Engineer: The surface this nanobody covers is a largely hydrophobic patch of strands, with neighbouring loops and a helix near the N-terminus, on a phosphonate transporter protein from Pseudomonadota.

The target sequence is MSDVERDALPFGIVGFPADTTVQVYNATEARLSGLDRASVMGVPFFEAVAQCMNNFMVAQRFEEEPEIDDIVPYVLTLRMRPTKVRLRLLASPETARRYVLIER

The starting nanobody is QVQLQESGGGLVQPGGSLRLSCAASGDISSSIFRGWYRQSPGKQRELVATIFIGGNTSHVYSVKGRFTISRENAKNAWYLQMNSLKPEDTGVYYCHALDDDGYLSWGQGTQVTVSS

Computed backbone of the complex, before any changes:
């Protein structure tokens, strides 16, 4: 299986530590969001990349809950384009990195 | 840099069962998700089943009720129990995991053939 085929998961993957700076951003999310991986890596996710998630429904949960595995129906407005998605929010005390999986 | 190895594939008659195993070369217990993926001839590849760090699972609709993903963290392993197999389930099955470093790891694949 080629590297391109291995990166073509059906959902976007965004991973970040407690300070929210993006450390993981898969090819699926880059393609579907229209945001280059290079422009997103190392950038504060909720403050600078996805302000539509910078609220009590998504971003604040990662600050307040040490353990999350929850699906949140959501409307993304990245690049001013409303898109219905399902967000899977993942956090565990066993790992420092948190994830948002984005299924469109 | 965890390496993954599948086993348990083979030839089976329709209605039969197989159990696929994936063994990881190191501790995978803190991976955010791991699962199984298949590639059928002439079709797009398909994410079959996933188990997430909290224990919740997801299965593609076509295998719901027939396939069950499970894990044994003490053995760095996860499994796909495949029951009531159909010719449509034929394909190469790959295990995969998102490790602590944020890299997707994939196995080499194991062939499953469902044919009378």
């Amino acid at each position: 299986m080629s590297d391109v085929e291995r990166d073509a998961l059906p959902f976007g993957i965004v991973g970040f530590p407690a300070d929210t700076t993006v450390q993981v951003y898969n090819a699926t999310e880059a393609r579907l969001s229209g945001l280059d991986r290079a422009s997103v890596m190392g950038v504060p996710f909720f403050e600078a990349v996805a302000q539509c998630m910078n609220n009590f429904m998504v971003a604040q949960r990662f600050e307040e809950e040490p353990e999350i595995d929850d699906i949140v129906p959501y409307v993304l407005t990245l690049r001013m384009r409303p898109t219905k998605v399902r967000l899977r929010l993942l956090a565990s005390p066993e790992t420092a990195r948190r994830y948002v999986l984005i299924e469109r | 840099q965890v390496q993954l190895q599948e086993s348990g594939g083979g030839l089976v008659q329709p209605g039969g069962s197989l159990r696929l195993s994936c063994a990881a070369s190191g501790d995978i217990s803190s991976s955010i998700f791991r699962g199984w993926y298949r590639q059928s001839p002439g079709k797009q590849r398909e994410l079959v089943a996933t188990i997430f760090i909290g224990g919740n699972t997801s299965h593609v609709y076509s295998v719901k009720g027939r396939f069950t993903i499970s894990r044994e963290n003490a053995k760095n392993a996860w499994y796909l129990q495949m029951n009531s197999l159909k010719p449509e389930d034929t394909g190469v099955y790959y295990c995969h995991a998102l490790d602590d470093d944020g890299y997707l790891s994939w196995g080499q694949g194991t062939q499953v053939t469902v044919s009378s």

Numbering runs sequentially along each chain, without an antibody scheme. How do the two meet?

Analyst: Nothing here is measured in a lab: the structures are predicted, and each effect is called from how the modelled interface scores. The binder's CDR1 and CDR2 lie over target strand residues including F11, I13, L90 and L101. CDR3 reaches the target's L9, R97 and Y99, while the framework meets its N-terminal stretch.

Engineer: The starting design is the current lead, then. What does D101->E do in the binder's CDR3?

Analyst: D101 hydrogen-bonds through its backbone to the target's R97. The trial scores about level with the current lead, so aspartate stays. E101 makes the same bond, which probably explains the tolerance: a backbone contact need not depend on side-chain length.

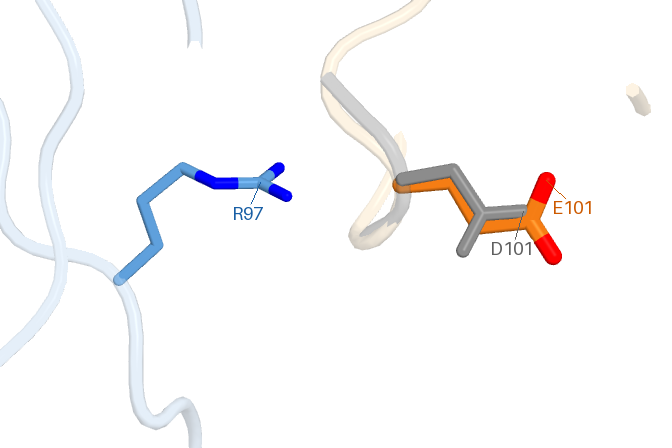
D101->E beside the target's R97, with the old side chain gray, the new one orange and target residues blue. Dashes in these pictures mark polar contacts in a single prediction; only those that persist from model to model count as bonds in the text.

Engineer: What about F33->Y in CDR1?

Analyst: F33 nestles among the target's L9, F11, I13 and L101. Tyrosine scores below the current lead. It retains only F11, the pose shifts, and the binder's L47 loses the target's P10. The added hydroxyl is probably hard to accommodate among these nonpolar side chains.

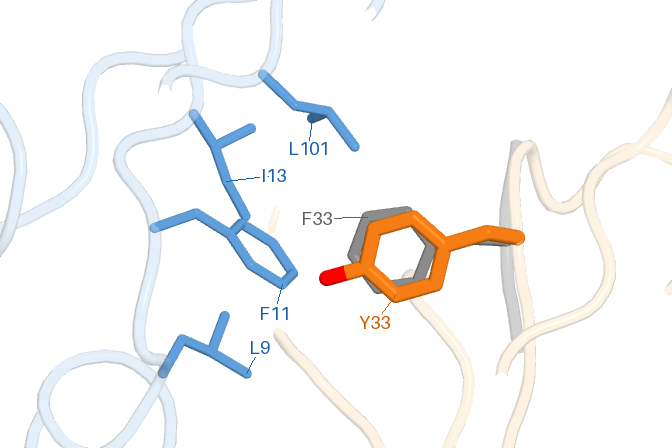
F33->Y with the target's L9, F11, I13 and L101.

Engineer: And L104->Y in CDR3?

Analyst: L104 rests against the target's L9. This trial comes in below the current lead, even though Y104 reaches the target's F11 and I13 as well as L9. The pose moves, and among other rearrangements the binder's F33 loses I13 and its L47 loses P10. The large ring may gain its contacts at its neighbours' expense.

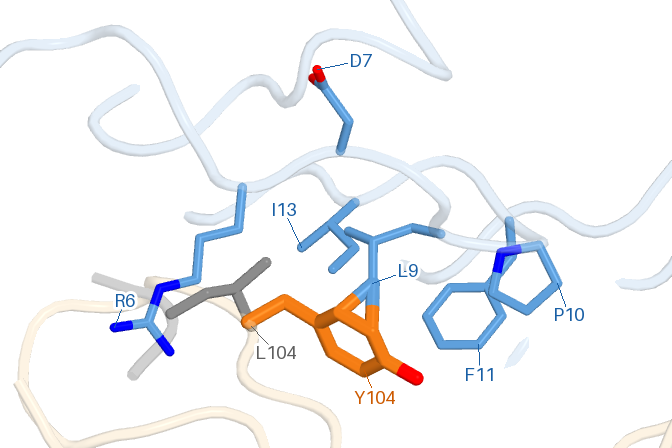
L104->Y with the target's R6, D7, L9, P10, F11 and I13.

Engineer: How does S30->Y in CDR1 fare?

Analyst: S30 only grazes the target's loop residues E94 and T95. The two designs score about the same, and serine stays. Y30 does lie against E94, but a contact at the rim of the interface seems to add little.

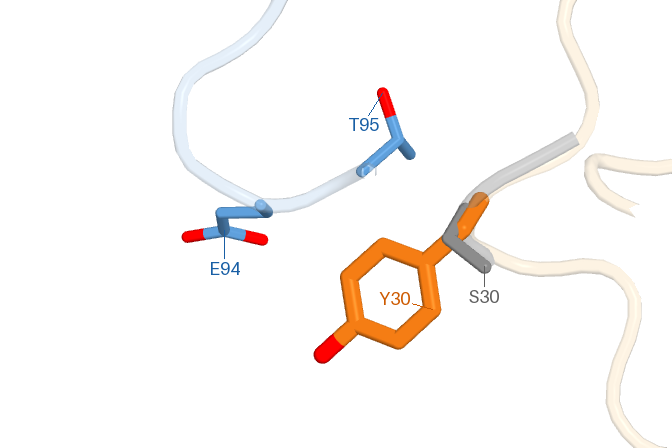
S30->Y near the target's E94 and T95.

Engineer: What happens with L104->N?

Analyst: This again replaces the leucine against the target's L9, and it scores below the current lead. N104 hydrogen-bonds to the target's D7 but gives up L9, and the binder's N56 stops packing against the target's D69. An exposed polar bond, which competes with water, probably cannot replace the hydrophobic contact.

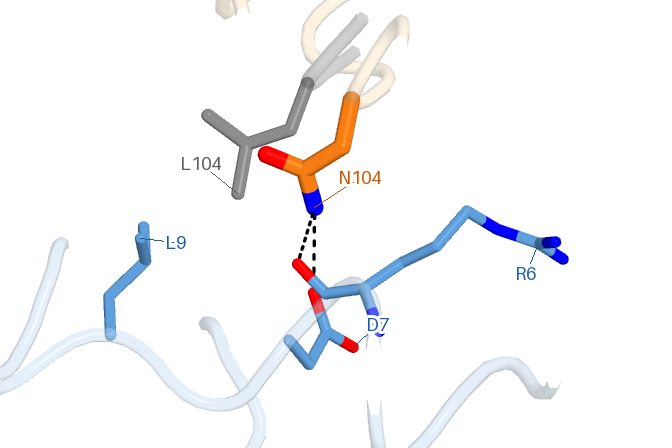
L104->N with the target's R6, D7 and L9.

Engineer: What about F52->Y in CDR2?

Analyst: F52 lies against the target's R88, L90 and L101. Tyrosine scores above the current lead and is carried forward. It keeps all three contacts and adds a hydrogen bond to R88, while the backbones of the binder's G54, G55 and N56 gain bonds to the target's D69. Unlike position 33, this site offers a hydroxyl a polar partner, and the loop may settle better as a result.

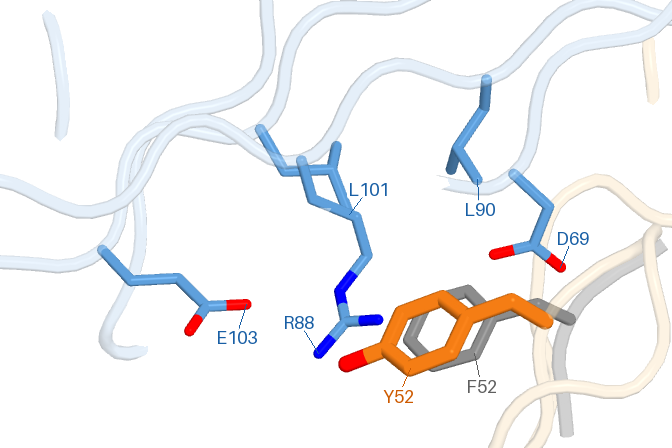
F52->Y with the target's D69, R88, L90, L101 and E103.

Engineer: With Y52 in place, what does D100->N do in CDR3?

Analyst: D100 touches the target's T95, hydrogen-bonds to the backbone of its A96, and bonds through its own backbone to its R97. The change scores on a par with the current lead and is not kept. N100 merely brushes T95, and the binder's I32 loses that residue. These loop contacts, and the negative charge, appear to matter little.

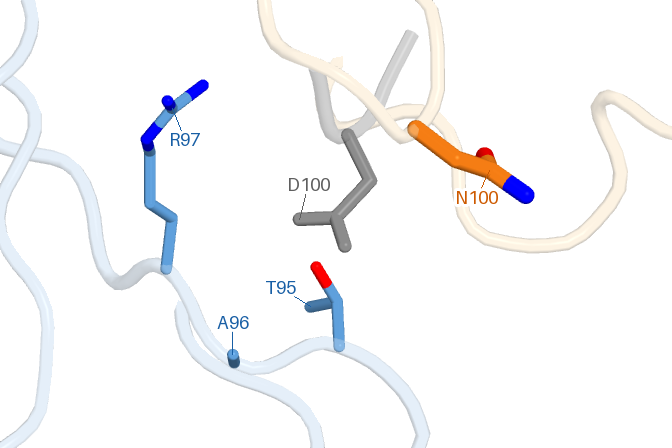
D100->N beside the target's T95, A96 and R97.

Engineer: And Y52->S?

Analyst: Y52 covers the target's R88, L90 and L101 and hydrogen-bonds to R88. Serine scores far below the current lead. It hardly reaches even the target's D69, and the pose shifts. The binder's D100 gains a salt bridge to the target's R97, but I32 and F33 in CDR1 lose contacts with the target's L90 and F11, respectively. A hydroxyl without the ring probably leaves too much of the patch uncovered.

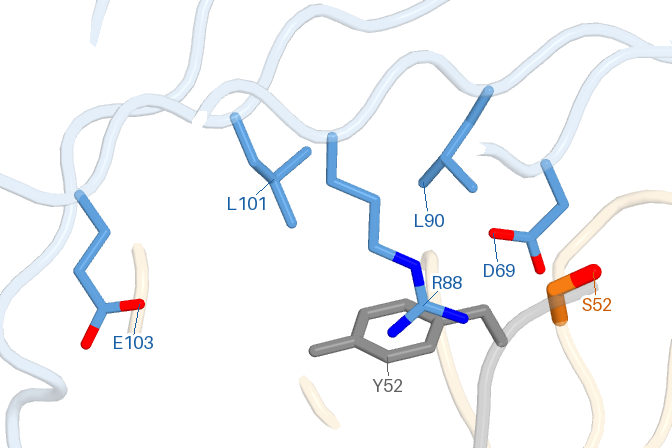
Y52->S with the target's D69, R88, L90, L101 and E103.

Engineer: How does L104->F compare?

Analyst: The leucine's partner is still the target's L9. Phenylalanine lands below the current lead. It only skims the target's M1 and L9, and the binder's I32 loses the target's T95. Taken with the tyrosine trial, this suggests that a flat ring fits poorly here, with or without a hydroxyl.

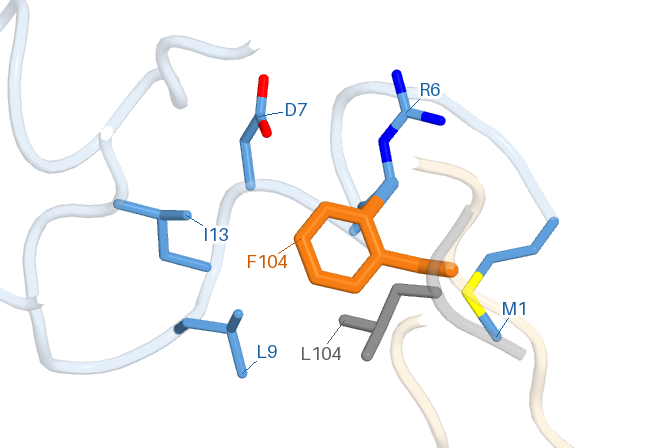
L104->F with the target's M1, R6, D7, L9 and I13.

Engineer: What about F33->I?

Analyst: F33 spans the target's L9, F11, I13 and L101. With isoleucine, the design scores below the current lead. I33 holds F11 and L101 but misses L9 and I13, and the binder's G55 and D101 lose their backbone bonds to the target. The smaller side chain is suitably nonpolar but probably cannot fill the space.

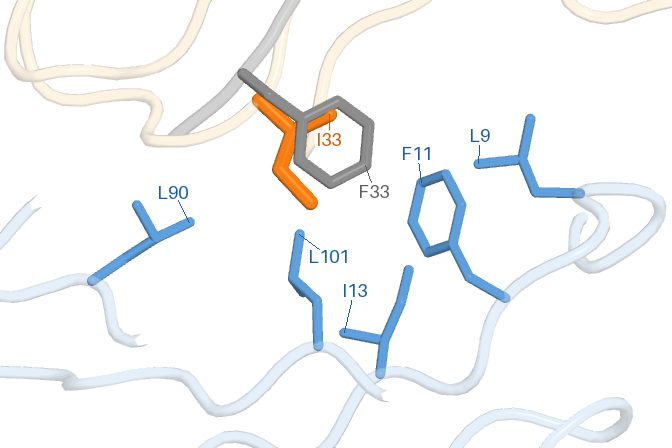
F33->I with the target's L9, F11, I13, L90 and L101.

Engineer: What does Y52->H do?

Analyst: It replaces the ring that sits on the target's R88, L90 and L101, and it scores below the current lead. In a shifted pose, H52 touches and hydrogen-bonds to the target's D69 instead. The binder's F33 picks up the target's L90 but loses F11 and I13. A smaller, more polar ring seems less suited to the two leucines than phenylalanine or tyrosine.

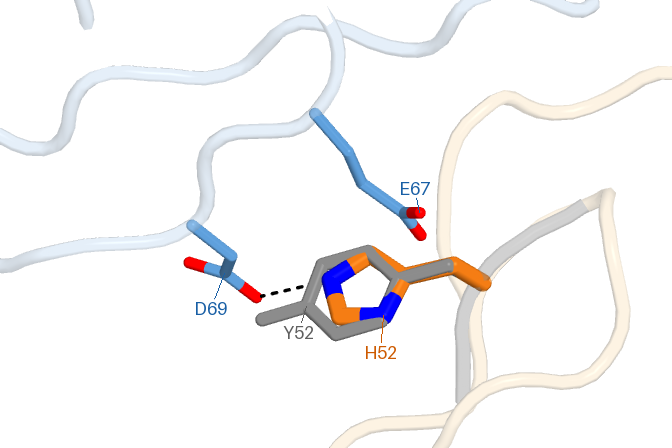
Y52->H near the target's E67 and D69, with the old binder laid onto the new pose.

Engineer: And S58->P in CDR2?

Analyst: S58 makes only glancing contact with the target's R88. Proline scores far below the current lead, and no reliable binding arrangement is predicted. So slight a contact does not explain that. Proline restricts the backbone and lacks an amide hydrogen, so it may disturb the nanobody's own structure beside the loop.

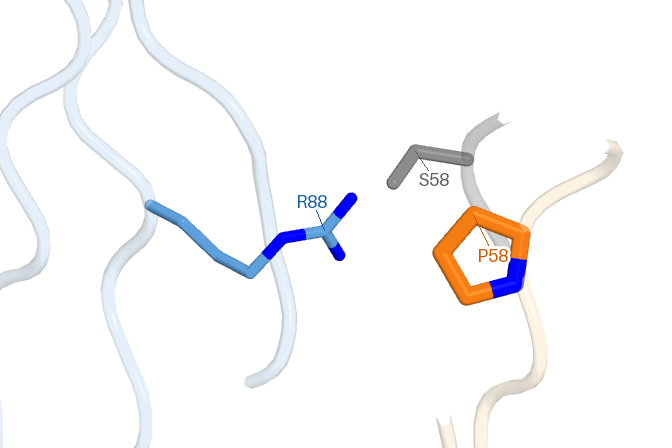
S58->P beside the target's R88.

Engineer: What happens with I53->G, also in CDR2?

Analyst: I53 leans on the target's L90 and S92. This trial falls far below the current lead. The binder adopts a different pose, with G53 just grazing the target's E94. Glycine removes the packing and adds flexibility, either of which could unseat the loop.

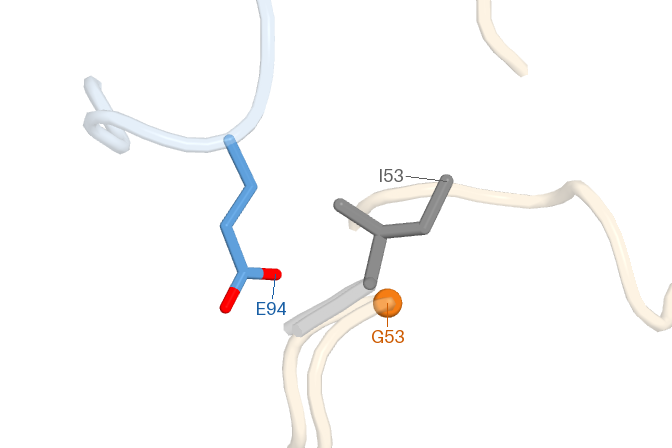
I53->G near the target's E94, with the old binder laid onto the new pose.

Engineer: How about F33->E?

Analyst: F33 is surrounded by the target's L9, F11, I13 and L101. Glutamate scores far below the current lead, and the prediction finds no placement it can trust. Burying a charge among those side chains would likely be costly, on top of losing the ring.

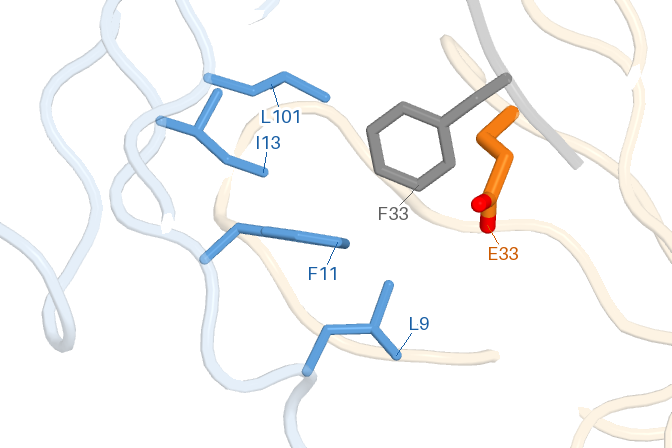
F33->E with the target's L9, F11, I13 and L101.

Engineer: What does L104->I do?

Analyst: L104 sits against the target's L9. Isoleucine scores above it, so this design becomes the current lead. I104 keeps L9, and the binder's framework residue W106 gains contact with the target's A8. The contacts explain the gain only in part. Branching nearer the backbone may give a snugger fit while preserving the size and nonpolar character that the other replacements changed.

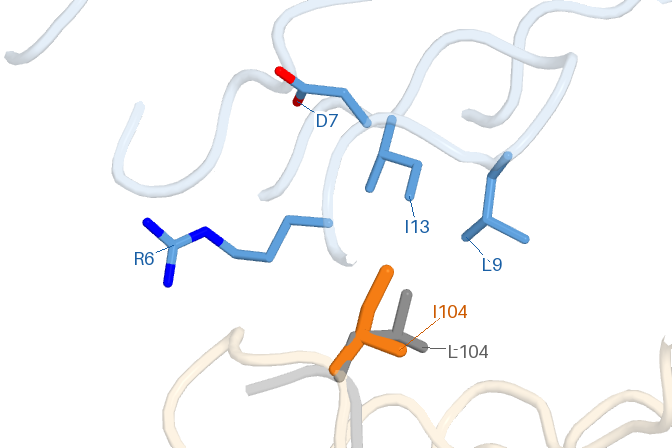
L104->I with the target's R6, D7, L9 and I13.

Engineer: With Y52 and I104 both in place, what about I53->T?

Analyst: I53 still contacts the target's L90 and S92. Threonine scores far below the current lead, leaving no dependable model of the complex. It branches at the same point as isoleucine but is shorter and polar, so branching alone appears insufficient.

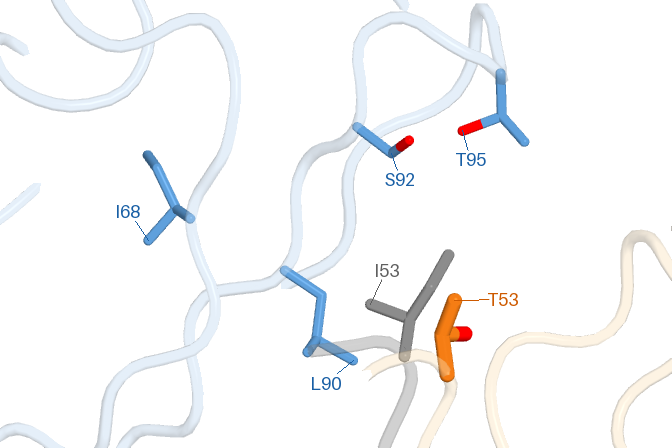
I53->T with the target's I68, L90, S92 and T95.

Engineer: And I53->L?

Analyst: This swaps the isoleucine on the target's L90 and S92 for its isomer. It too scores far below the current lead. L53 makes only faint contact with the target's S92 and T95, and the binder's G54 and G55 lose their backbone bonds to the target's D69. New contacts from the binder's H96 and W106 to the target's L9 do not compensate. Isoleucine's particular shape probably both reaches L90 and positions the loop.

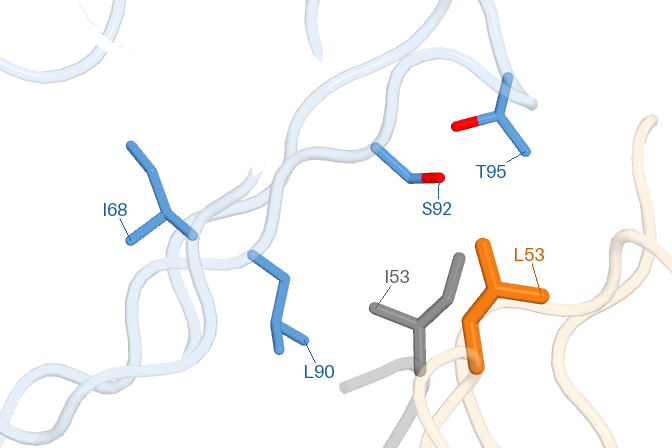
I53->L with the target's I68, L90, S92 and T95.

Engineer: Which design is best overall?

Analyst: The one carrying F52->Y + L104->I. It scores far above the start, and its interface is predicted with confidence.

Its sequence is QVQLQESGGGLVQPGGSLRLSCAASGDISSSIFRGWYRQSPGKQRELVATIYIGGNTSHVYSVKGRFTISRENAKNAWYLQMNSLKPEDTGVYYCHALDDDGYISWGQGTQVTVSS

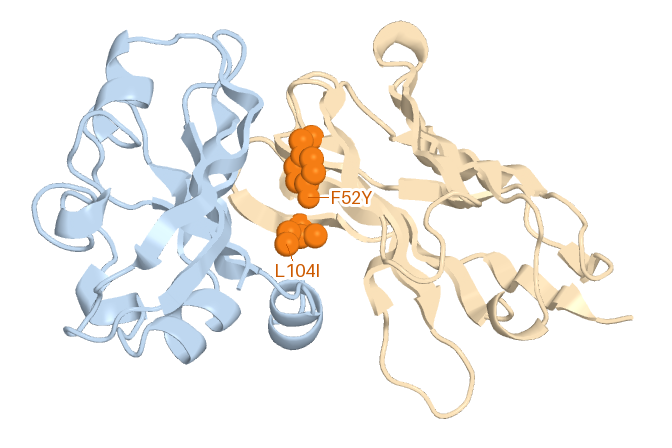
The final complex, with the target pale blue, the binder pale orange and the side chains that differ from the start as orange spheres.

Engineer: So what does this target want from a binder?

Analyst: The predictions favor closely fitted hydrophobic side chains. They prefer phenylalanine at binder position 33, against the target's L9, F11, I13 and L101, and isoleucine at 53, against its L90 and S92. Position 52 needs a large aromatic over the target's R88, L90 and L101. Tyrosine does best, although its hydrogen bond to R88 is not evident in the final model. The binder's G54, G55 and N56 add backbone bonds to the target's D69. Position 104 suits a compact aliphatic side chain against the target's L9, with isoleucine ahead of leucine.

Binder positions 30, 100 and 101 each tolerate the one change tried, without gain. The predictions argue against polarity or reduced size at 33, small or more strongly polar residues at 52, rings or asparagine at 104, proline at 58, and even a close substitute at 53. Extra contacts are not enough when they come with the loss of this central packing.